Mutations in a minibinder against an Amycolatopsis cupin barrel protein

The target, a Cupin 2 conserved barrel domain-containing protein from Amycolatopsis, had this sequence: MDTTTTPLPSAGGNLADEDETLTPILRTGIVPTRALSGGRMHLHGATTLAPQRHDTTETAIAIISGHLAVLSGNAMQPFHPQAGDMIYIPVTLPYAVVNLSNNASVLALIFRTDPGFNTDVHRMPELDPAARDQIPDLRRAHHKALLTRRNGHAHRP

The starting binder, 85 residues long, was: NNRIRFLSPEQIMLFIEAFIEFVKALLEQLKKEMEKKDEDEEEKAEKEKKRKALKIALEILEELRAEVQKKKDDDEDEEDEEEDN

Backbone model:
């Protein structure tokens, strides 16, 4: 039996571009790196980093806090890394990052083999519908799991 | 392969430690550059901004390291009680 005290998640969330959600920290122009760069991801509640890919850049994402889904490939298949996890995204693989919470931010550290950090970012708007169409169900499942956990029966799914 | 991969806690810690060493090396290099004489006020301010950015990077890496350790501890406790059997 669901409670009525928790607001429903946003149906589609906001698709945001990388320059709204990622901040370079270490890159050419700040330090003399030749291969590596790093930046910080901050996704506000209900925000989604829109589908994108890198043609020659490997990416690693280390989760600091928050609740997210990473959608990958042309099918936008969901994965759920948790705080303390780190994932590797190979070159050319499309990905999006969905903040499953309405209120809490997702914070992550991003490592790239692009010394300029954001010189090999290619938006993939053709994948936006595939990402959007599943976001409401992903957020609803997350919200339902939180209610089950709060009621003192928080076991693994 | 064309799939997302999760790194093990050991791989994550090795990566974090390597990046910390990298940032520390950059700070040491910057320290040597700041010891050069005849810099004007604009050059000193620019290097100070870089120093602060690198120190913030170390701070974030320490926060990440703590979350990785916390997850490792939590997973070990949950495995004893909530294994898939």
């Amino acid at each position: 039996m669901d409670t009525t005290t928790t607001p429903l998640p946003s149906a589609g969330g906001n698709l945001a571009d990388e320059d709204e959600t990622l901040t370079p920290i270490l890159r050419t122009g700040i330090v003399p790196t030749r291969a590596l760069s790093g930046g910080r991801m901050h996704l506000h509640g209900a925000t989604t980093l829109a589908p994108q890919r890198h043609d020659t850049t490997e990416t690693a994402i280390a989760i600091i806090s928050g609740h997210l889904a990473v959608l990958s490939g042309n099918a936008m298949q969901p994965f759920h890394p948790q705080a303390g996890d780190m994932i590797y995204i190979p070159v050319t693989l499309p990905y999006a990052v969905v903040n499953l919470s309405n209120n809490a931010s997702v914070l992550a550290l991003i490592f790239r083999t692009d010394p300029g950090f954001n010189t090999d970012v290619h938006r993939m708007p053709e994948l936006d519908p595939a990402a959007r169409d599943q976001i409401p169900d992903l957020r609803r499942a997350h919200h339902k799991a939180l209610l089950t956990r709060r009621n003192g029966h928080a076991h693994r799914p | 392969n064309n799939r997302i991969r999760f790194l093990s806690p050991e791989q994550i810690m090795l990566f974090i430690e390597a990046f910390i060493e990298f940032v520390k090396a950059l700070l040491e290099q910057l320290k040597k550059e700041m010891e050069k004489k005849d810099e004007d006020e604009e050059e000193k301010a620019e290097k100070e901004k870089k120093r602060k950015a690198l120190k913030i990077a170390l701070e974030i890496l320490e926060e990440l390291r703590a979350e990785v350790q916390k997850k490792k501890d939590d997973d070990e406790d949950e495995e004893d009680e909530e294994e898939d059997n």

The site was a largely nonpolar surface of target strands and adjoining loops. The binder's N-terminal loop formed backbone hydrogen bonds with target Met86 and Tyr88, while two binder helices covered a region that included target Leu26, Ile64, Leu109 and Phe111. All structures and binding effects described here were computed, not measured. Each round mutated the best binder so far, called the working design.

Round 1 introduced p.Asn2Pro in the N-terminal loop, where asparagine grazed target Pro90 and Leu93. The proline form was predicted to perform on a par with the working design and was not kept. The new ring rested on target Pro90, apparently too small a contact to matter.

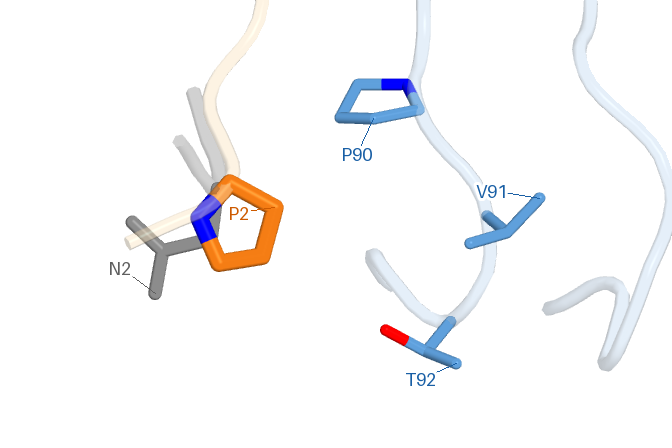
The p.Asn2Pro site beside target Pro90, Val91 and Thr92, with the old side chain gray, the new one orange and target residues blue. Only one of the repeated predictions is pictured each time, with dashes for its possible hydrogen bonds; only those that persist from model to model count as bonds in the text.

Round 2 combined p.Asn2Pro with p.Arg3Lys, p.Leu26Phe and p.Asp84Val. Binder Asn2 and Arg3 lay loosely near target Pro90 and Leu93, binder Leu26 in helix 1 met target Val31 and Pro32, and binder Asp84 had no lasting partner. Predicted affinity went up, and all four mutations entered the working design. Pro2 again met target Pro90, the other three changed little in their contacts, and binder Ile4 lost target Val70. An aromatic ring may suit the target's valine and proline, but no single mutation could be credited.

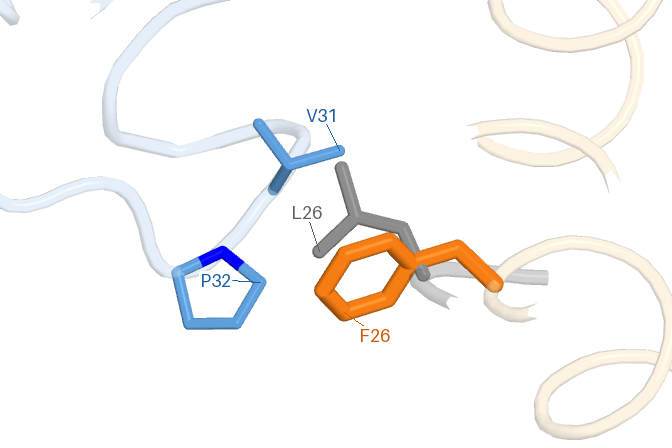
Binder p.Leu26Phe with target Val31 and Pro32.

Round 3 tested p.Ile4Met, at a loop residue lying against target Ser72, Ile87 and Ile89. Modelled affinity was maintained, and isoleucine stayed. Methionine reached target Val70 and Phe79 but gave up Ile89, probably an even exchange of nonpolar surface.

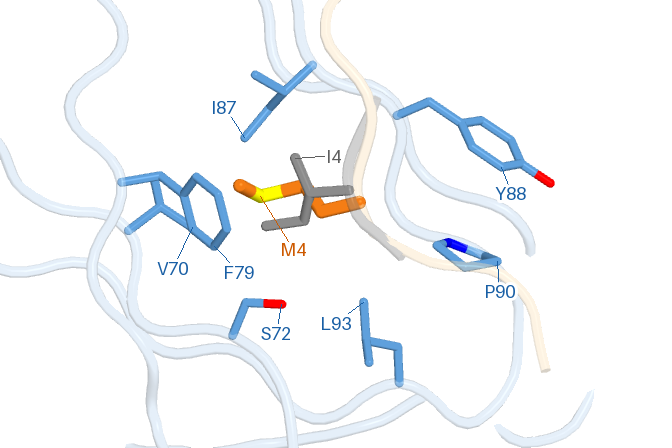
Binder p.Ile4Met among target Val70, Ser72, Phe79 and Ile87.

Round 4 made p.Phe15Tyr in helix 1, where phenylalanine lay against target Met86 and Phe111. The predicted effect was unfavorable, and the mutation was dropped. Tyrosine kept target Met86 but lost Phe111, and new contacts elsewhere on the helices did not compensate. A hydroxyl group, costly to bury without a partner, probably fitted poorly between these nonpolar side chains.

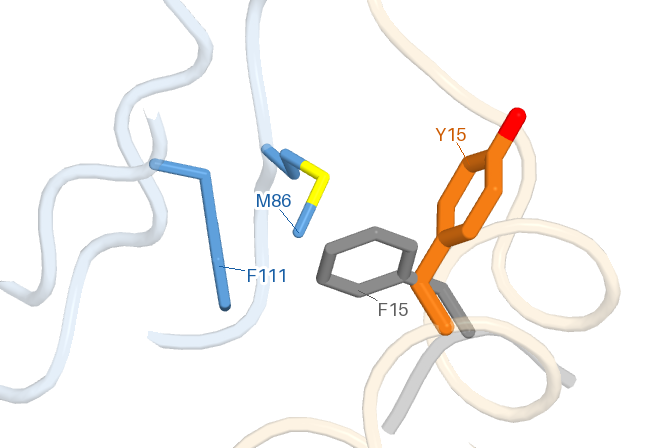
Binder p.Phe15Tyr with target Met86 and Phe111.

Round 5 joined p.Ile4Arg, p.Phe26Leu, p.Glu63Tyr and p.Lys71Ala. Binder Ile4 had touched target Ser72, Ile87 and Ile89, and binder Phe26 target Val31 and Pro32. In helix 2, Glu63 had met target Ile64, and Lys71 had formed a salt bridge with target Asp85. Swapped into the working design, the set severely impaired predicted binding and was discarded. The variant could not be placed reliably on the target, so its contacts were unknown. A charge in a nonpolar patch and the removal of the salt bridge were plausible causes, though neither was isolated.

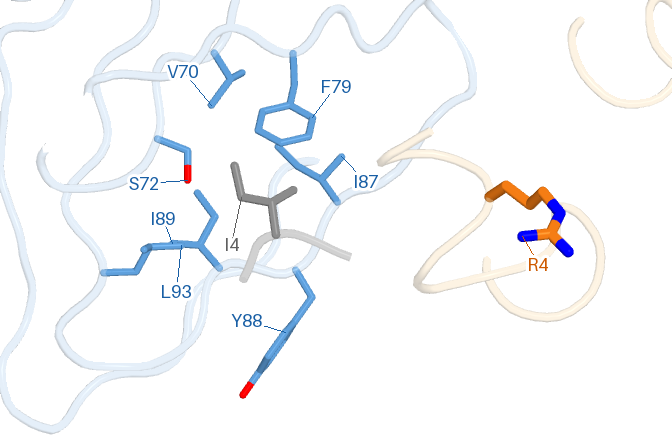
Binder p.Ile4Arg, overlaid on the earlier design's pose, near target Val70, Ser72, Ile87 and Ile89.

Round 6 tried p.Glu63Arg, at the glutamate resting on target Ile64. The arginine form was expected to bind about as well as the working design, which was left unchanged. Arginine leaned on the same isoleucine, suggesting that the contact used the side chain's hydrocarbon stem and was indifferent to the sign of its charge.

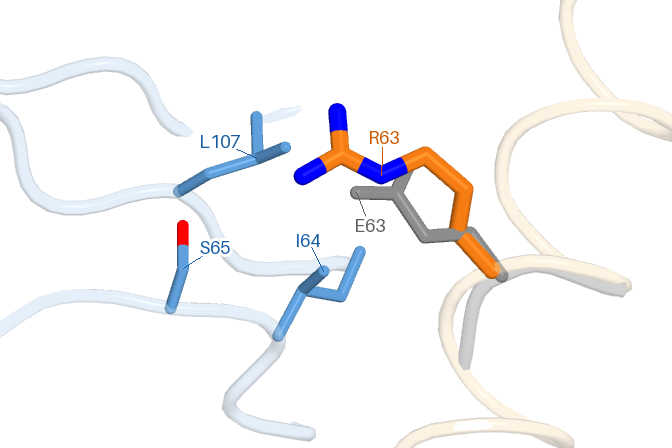
Binder p.Glu63Arg near target Ile64, Ser65 and Leu107.

Round 7 moved one turn along helix 2 to p.Glu67Ala, where glutamate also touched target Ile64. Predicted affinity rose, and the mutation was carried forward. Alanine preserved the contact, while binder Glu63 eased away from the same target residue. The gain may have come from removing a carboxylate from a nonpolar surface, or from alanine's preference for helices.

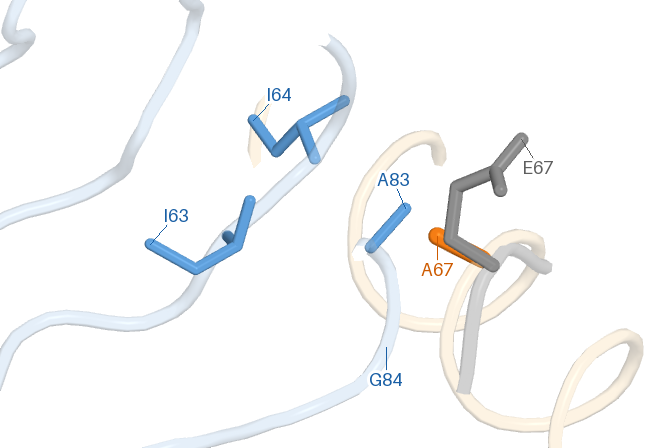
Binder p.Glu67Ala near target Ile63, Ile64, Ala83 and Gly84.

Round 8 introduced p.Ile60Leu in helix 2, where isoleucine lay against target Arg40 and Leu109. Computed affinity increased greatly, and leucine joined the working design. It held both contacts and added target Ile64 and Leu107. The two residues are isomers, so shape was the likely explanation: leucine branches farther from the backbone and could spread its methyl groups over more of the hydrophobic patch.

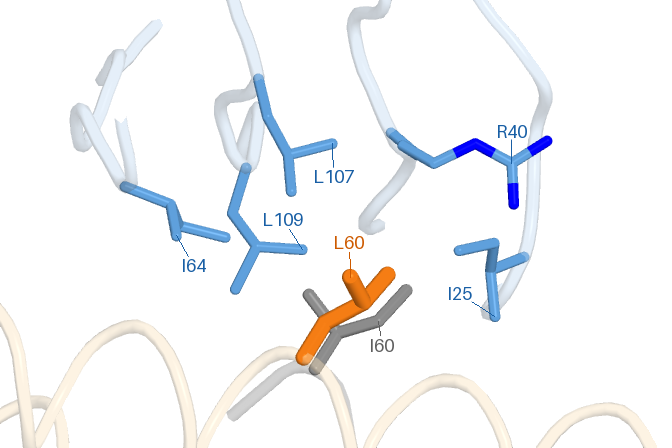
Binder p.Ile60Leu among target Ile25, Arg40, Ile64, Leu107 and Leu109.

Round 9 made p.Leu54Asn, earlier in helix 2, at a residue resting on target Leu26. There was no appreciable predicted effect, and leucine stayed. Asparagine only brushed target Leu26, Ile30 and Val31, so close packing here seemed to contribute little.

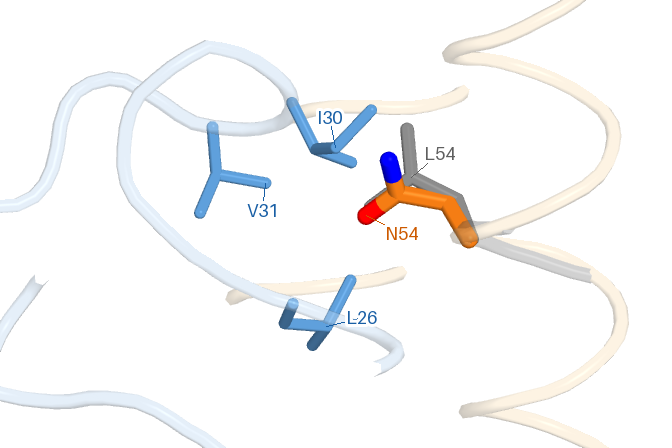
Binder p.Leu54Asn near target Leu26, Ile30 and Val31.

Round 10 tested p.Glu63Met, at a glutamate that now only skimmed target Ile64 and Leu107. The change left modelled binding essentially unaltered and was not adopted. Methionine restored packing with target Ile64, while binder Lys49 came near the like-charged target Arg27. As with arginine, the result suggested a tolerant position at the edge of the interface.

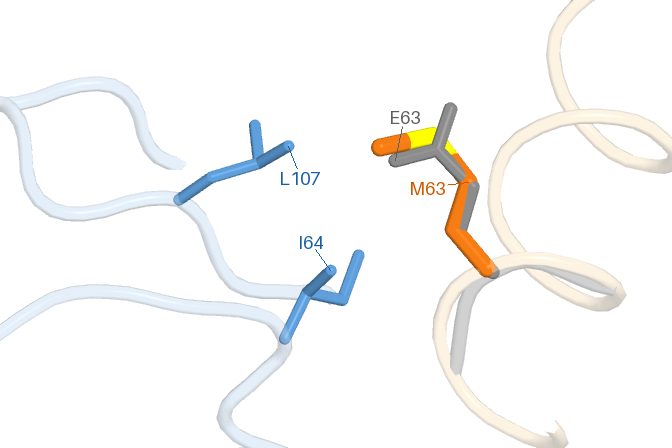
Binder p.Glu63Met with target Ile64 and Leu107.

Round 11 combined p.Ile4Phe, p.Phe15Ile, p.Leu64Tyr and p.Val68Lys. Binder Ile4 had occupied the patch around target Ile87, and Phe15 had spanned target Met86 and Phe111. In helix 2, Leu64 had covered target Ala62, Ile64 and Leu109, and Val68 had rested on target Gly84. The variant was predicted to perform worse than the working design and was set aside. Phe4 added target Phe79 and Leu93, and Tyr64 hydrogen-bonded to the backbone of target Gly84 and Asp85. However, Tyr64 left target Leu109, Ile15 lost target Phe111, and Lys68 hardly reached target Gly84. Lost nonpolar packing may have outweighed the additions, but the individual effects could not be separated.

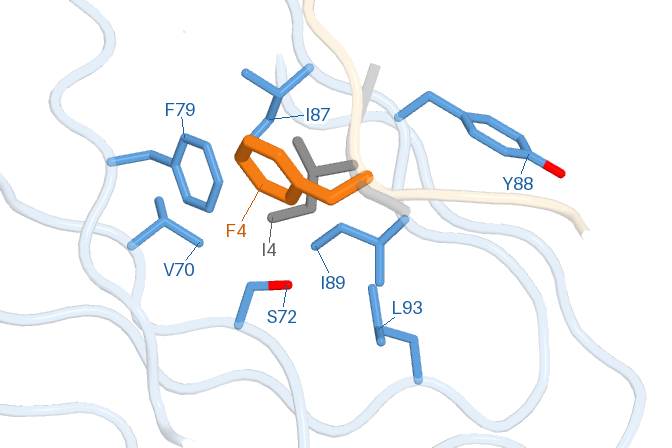
Binder p.Ile4Phe among target Val70, Phe79, Ile87, Ile89 and Leu93.

Round 12 made p.Leu60Ala, at the leucine contacting target Arg40, Ile64, Leu107 and Leu109. Predicted affinity fell steeply, and leucine was retained. Alanine reached only target Leu109. A lone methyl group presumably left the patch underfilled, and renewed contact between binder Glu63 and target Ile64 was no substitute.

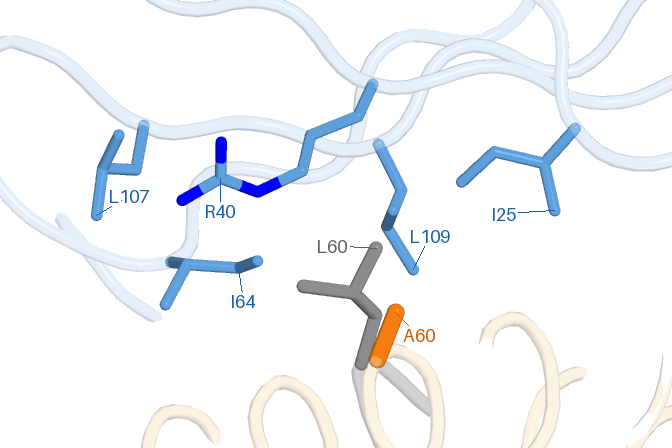
Binder p.Leu60Ala among target Arg40, Ile64, Leu107 and Leu109.

Round 13 brought together p.Phe15Asn, p.Phe19Ile, p.Leu54Gly and p.Leu64Thr. Both helix 1 phenylalanines had touched target Phe111, with Phe15 also on target Met86. Binder Leu54 had met target Leu26, and binder Leu64 target Ala62, Ile64 and Leu109. Relative to the working design, computed affinity decreased, and none of the four was kept. Asn15 and Gly54 had no stable partners, and Thr64 only grazed its neighbors, although Ile19 held target Phe111 and added Leu36. The combined loss of hydrophobic bulk was the likely cause.

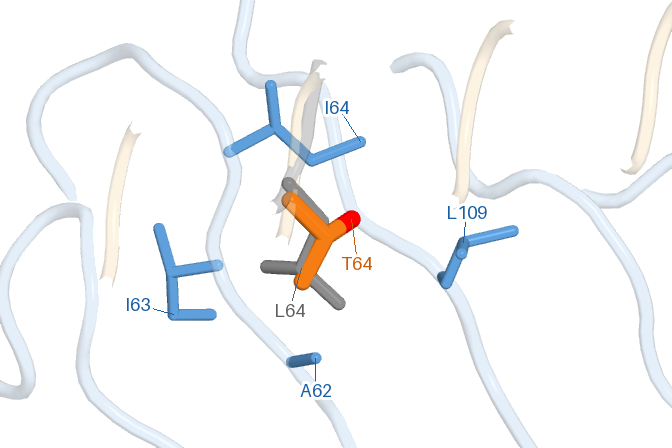
Binder p.Leu64Thr near target Ala62, Ile63, Ile64 and Leu109.

Round 14 tried p.Lys3Ala, at a loop residue in glancing contact with target Tyr88, Pro90 and Leu93. The predicted effect was neutral, and lysine remained. Alanine was just as loosely engaged, implying that the long, charged side chain supplied little.

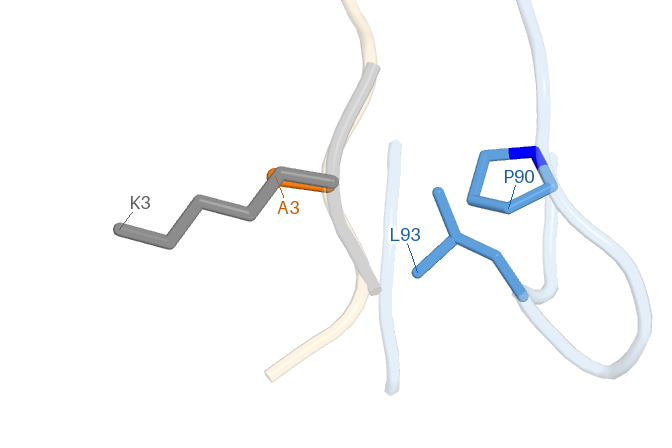
Binder p.Lys3Ala near target Pro90 and Leu93.

Round 15 introduced p.Ile4Leu, where isoleucine then touched target Val70, Ser72, Ile87 and Ile89. The swap made little difference to predicted binding and was not carried forward. Like methionine, leucine traded target Ile89 for Phe79. This patch appeared to accept medium-sized nonpolar side chains of several shapes.

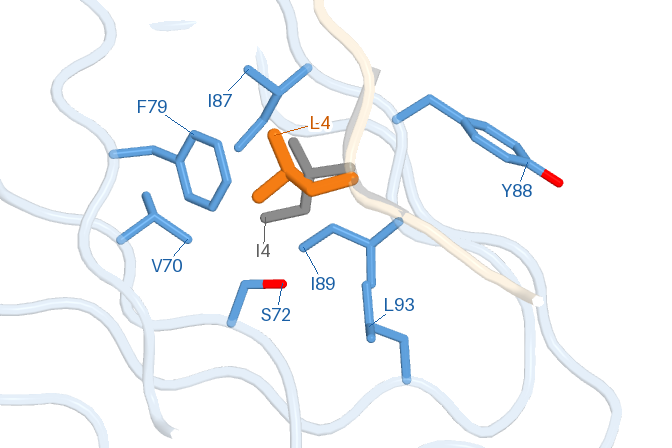
Binder p.Ile4Leu among target Val70, Ser72, Phe79, Ile87 and Ile89.

Round 16 tested p.Leu7Phe, at a loop residue that both lay against target Met86 and hydrogen-bonded to its backbone. The phenylalanine form was modelled as about equal to the working design, so leucine stayed. The ring added target Ala60, Ile87 and Tyr88, and the hydrogen bond survived. The contacts did not explain why the wider packing brought no gain.

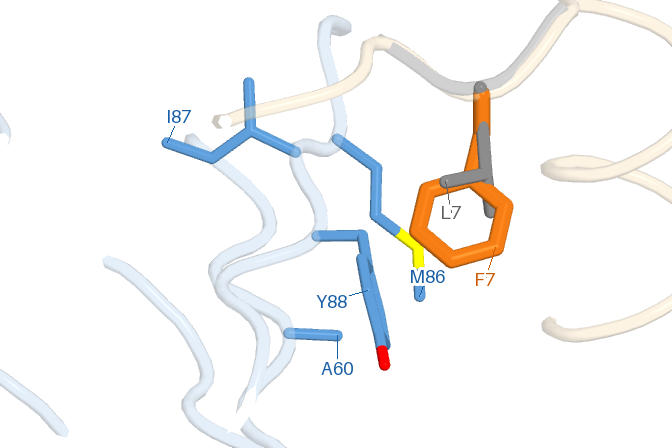
Binder p.Leu7Phe with target Ala60, Met86, Ile87 and Tyr88.

Round 17 made p.Leu60Glu, at the leucine lying between target Arg40 and the nonpolar Ile64, Leu107 and Leu109. Predicted affinity went down, and the mutation was rejected. Glutamate formed a salt bridge with target Arg40 and kept Leu109, but lost Ile64 and Leu107. The ion pair probably could not repay the lost packing and the cost of partly burying a charge.

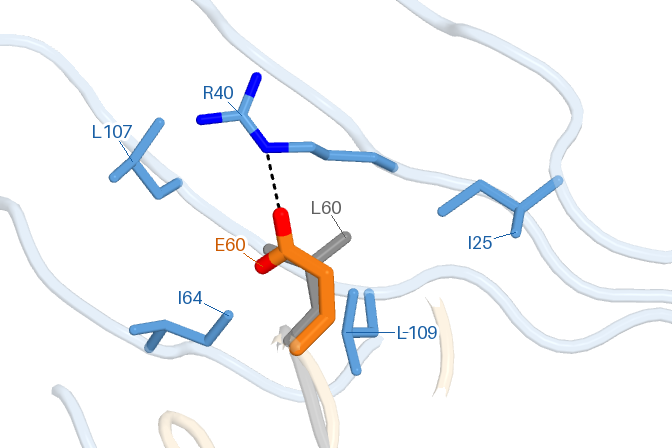
Binder p.Leu60Glu among target Arg40, Ile64, Leu107 and Leu109.

Round 18 combined p.Phe19Tyr, p.Ala57Leu, p.Leu60His and p.Lys71Phe. Binder Phe19 had touched target Phe111, Ala57 in helix 2 had met target Leu26, Leu60 had filled the patch beside target Arg40, and Lys71 had paired with target Asp85. Expected affinity decreased sharply, and the working design stood. Tyr19 hydrogen-bonded to the backbone of target Ser37, and Leu57 added target Ile25 and Leu109. His60 hydrogen-bonded to target Arg40 but lost Ile64, while Phe71 gave up the salt bridge and met only target Ala83. Binder Leu54, Leu64 and Ala67 also lost contacts, suggesting that helix 2 had been unseated, though no one mutation could be blamed.

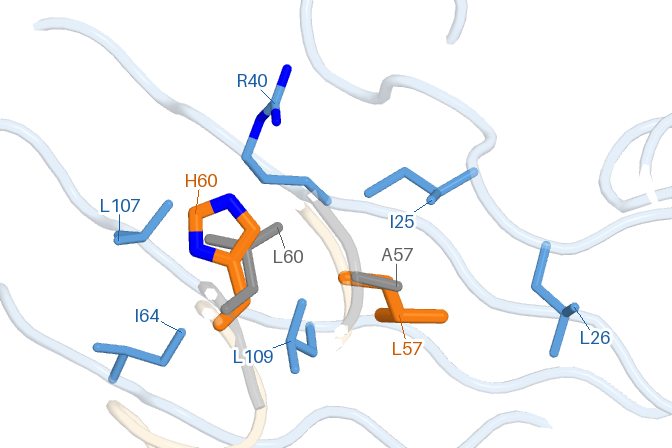
Binder p.Leu60His and p.Ala57Leu among target Ile25, Leu26, Arg40, Ile64, Leu107 and Leu109.

The best design overall emerged from round 8 and carried p.Asn2Pro, p.Arg3Lys, p.Leu26Phe, p.Ile60Leu, p.Glu67Ala and p.Asp84Val. It was predicted to bind far better than the starting binder, with a confidently modelled interface. Its sequence was: NPKIRFLSPEQIMLFIEAFIEFVKAFLEQLKKEMEKKDEDEEEKAEKEKKRKALKIALELLEELRAAVQKKKDDDEDEEDEEEVN

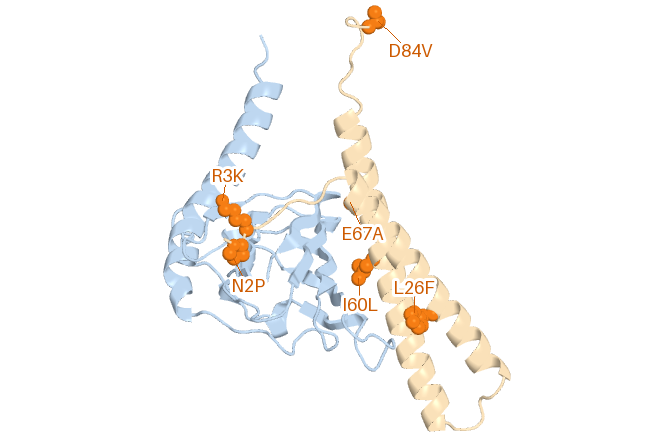
The whole final complex, with the target pale blue, the binder pale orange and side chains that differ from the start as orange spheres.

Against this target, the predictions favored well-fitted nonpolar packing. The clearest preference was at binder position 60, where leucine covered target Arg40, Ile64, Leu107 and Leu109, and isoleucine, alanine and glutamate all did worse. Binder position 15 favored phenylalanine over tyrosine against target Met86 and Phe111, and position 67 favored alanine over glutamate beside target Ile64. Binder Phe19, Phe26, Leu64 and the salt bridge from Lys71 to target Asp85 belonged to the best interface, but were varied only in groups and so had weaker support.

The binder's loop held backbone hydrogen bonds through Arg5 and Leu7, and accepted isoleucine, leucine or methionine at position 4. Binder positions 2, 3, 54 and 63 tolerated the single changes tried but gained nothing from them. The predictions argued against shrinking the side chain at position 60, placing polar groups at positions 15 or 60, and giving up hydrophobic packing in exchange for a new hydrogen bond or salt bridge.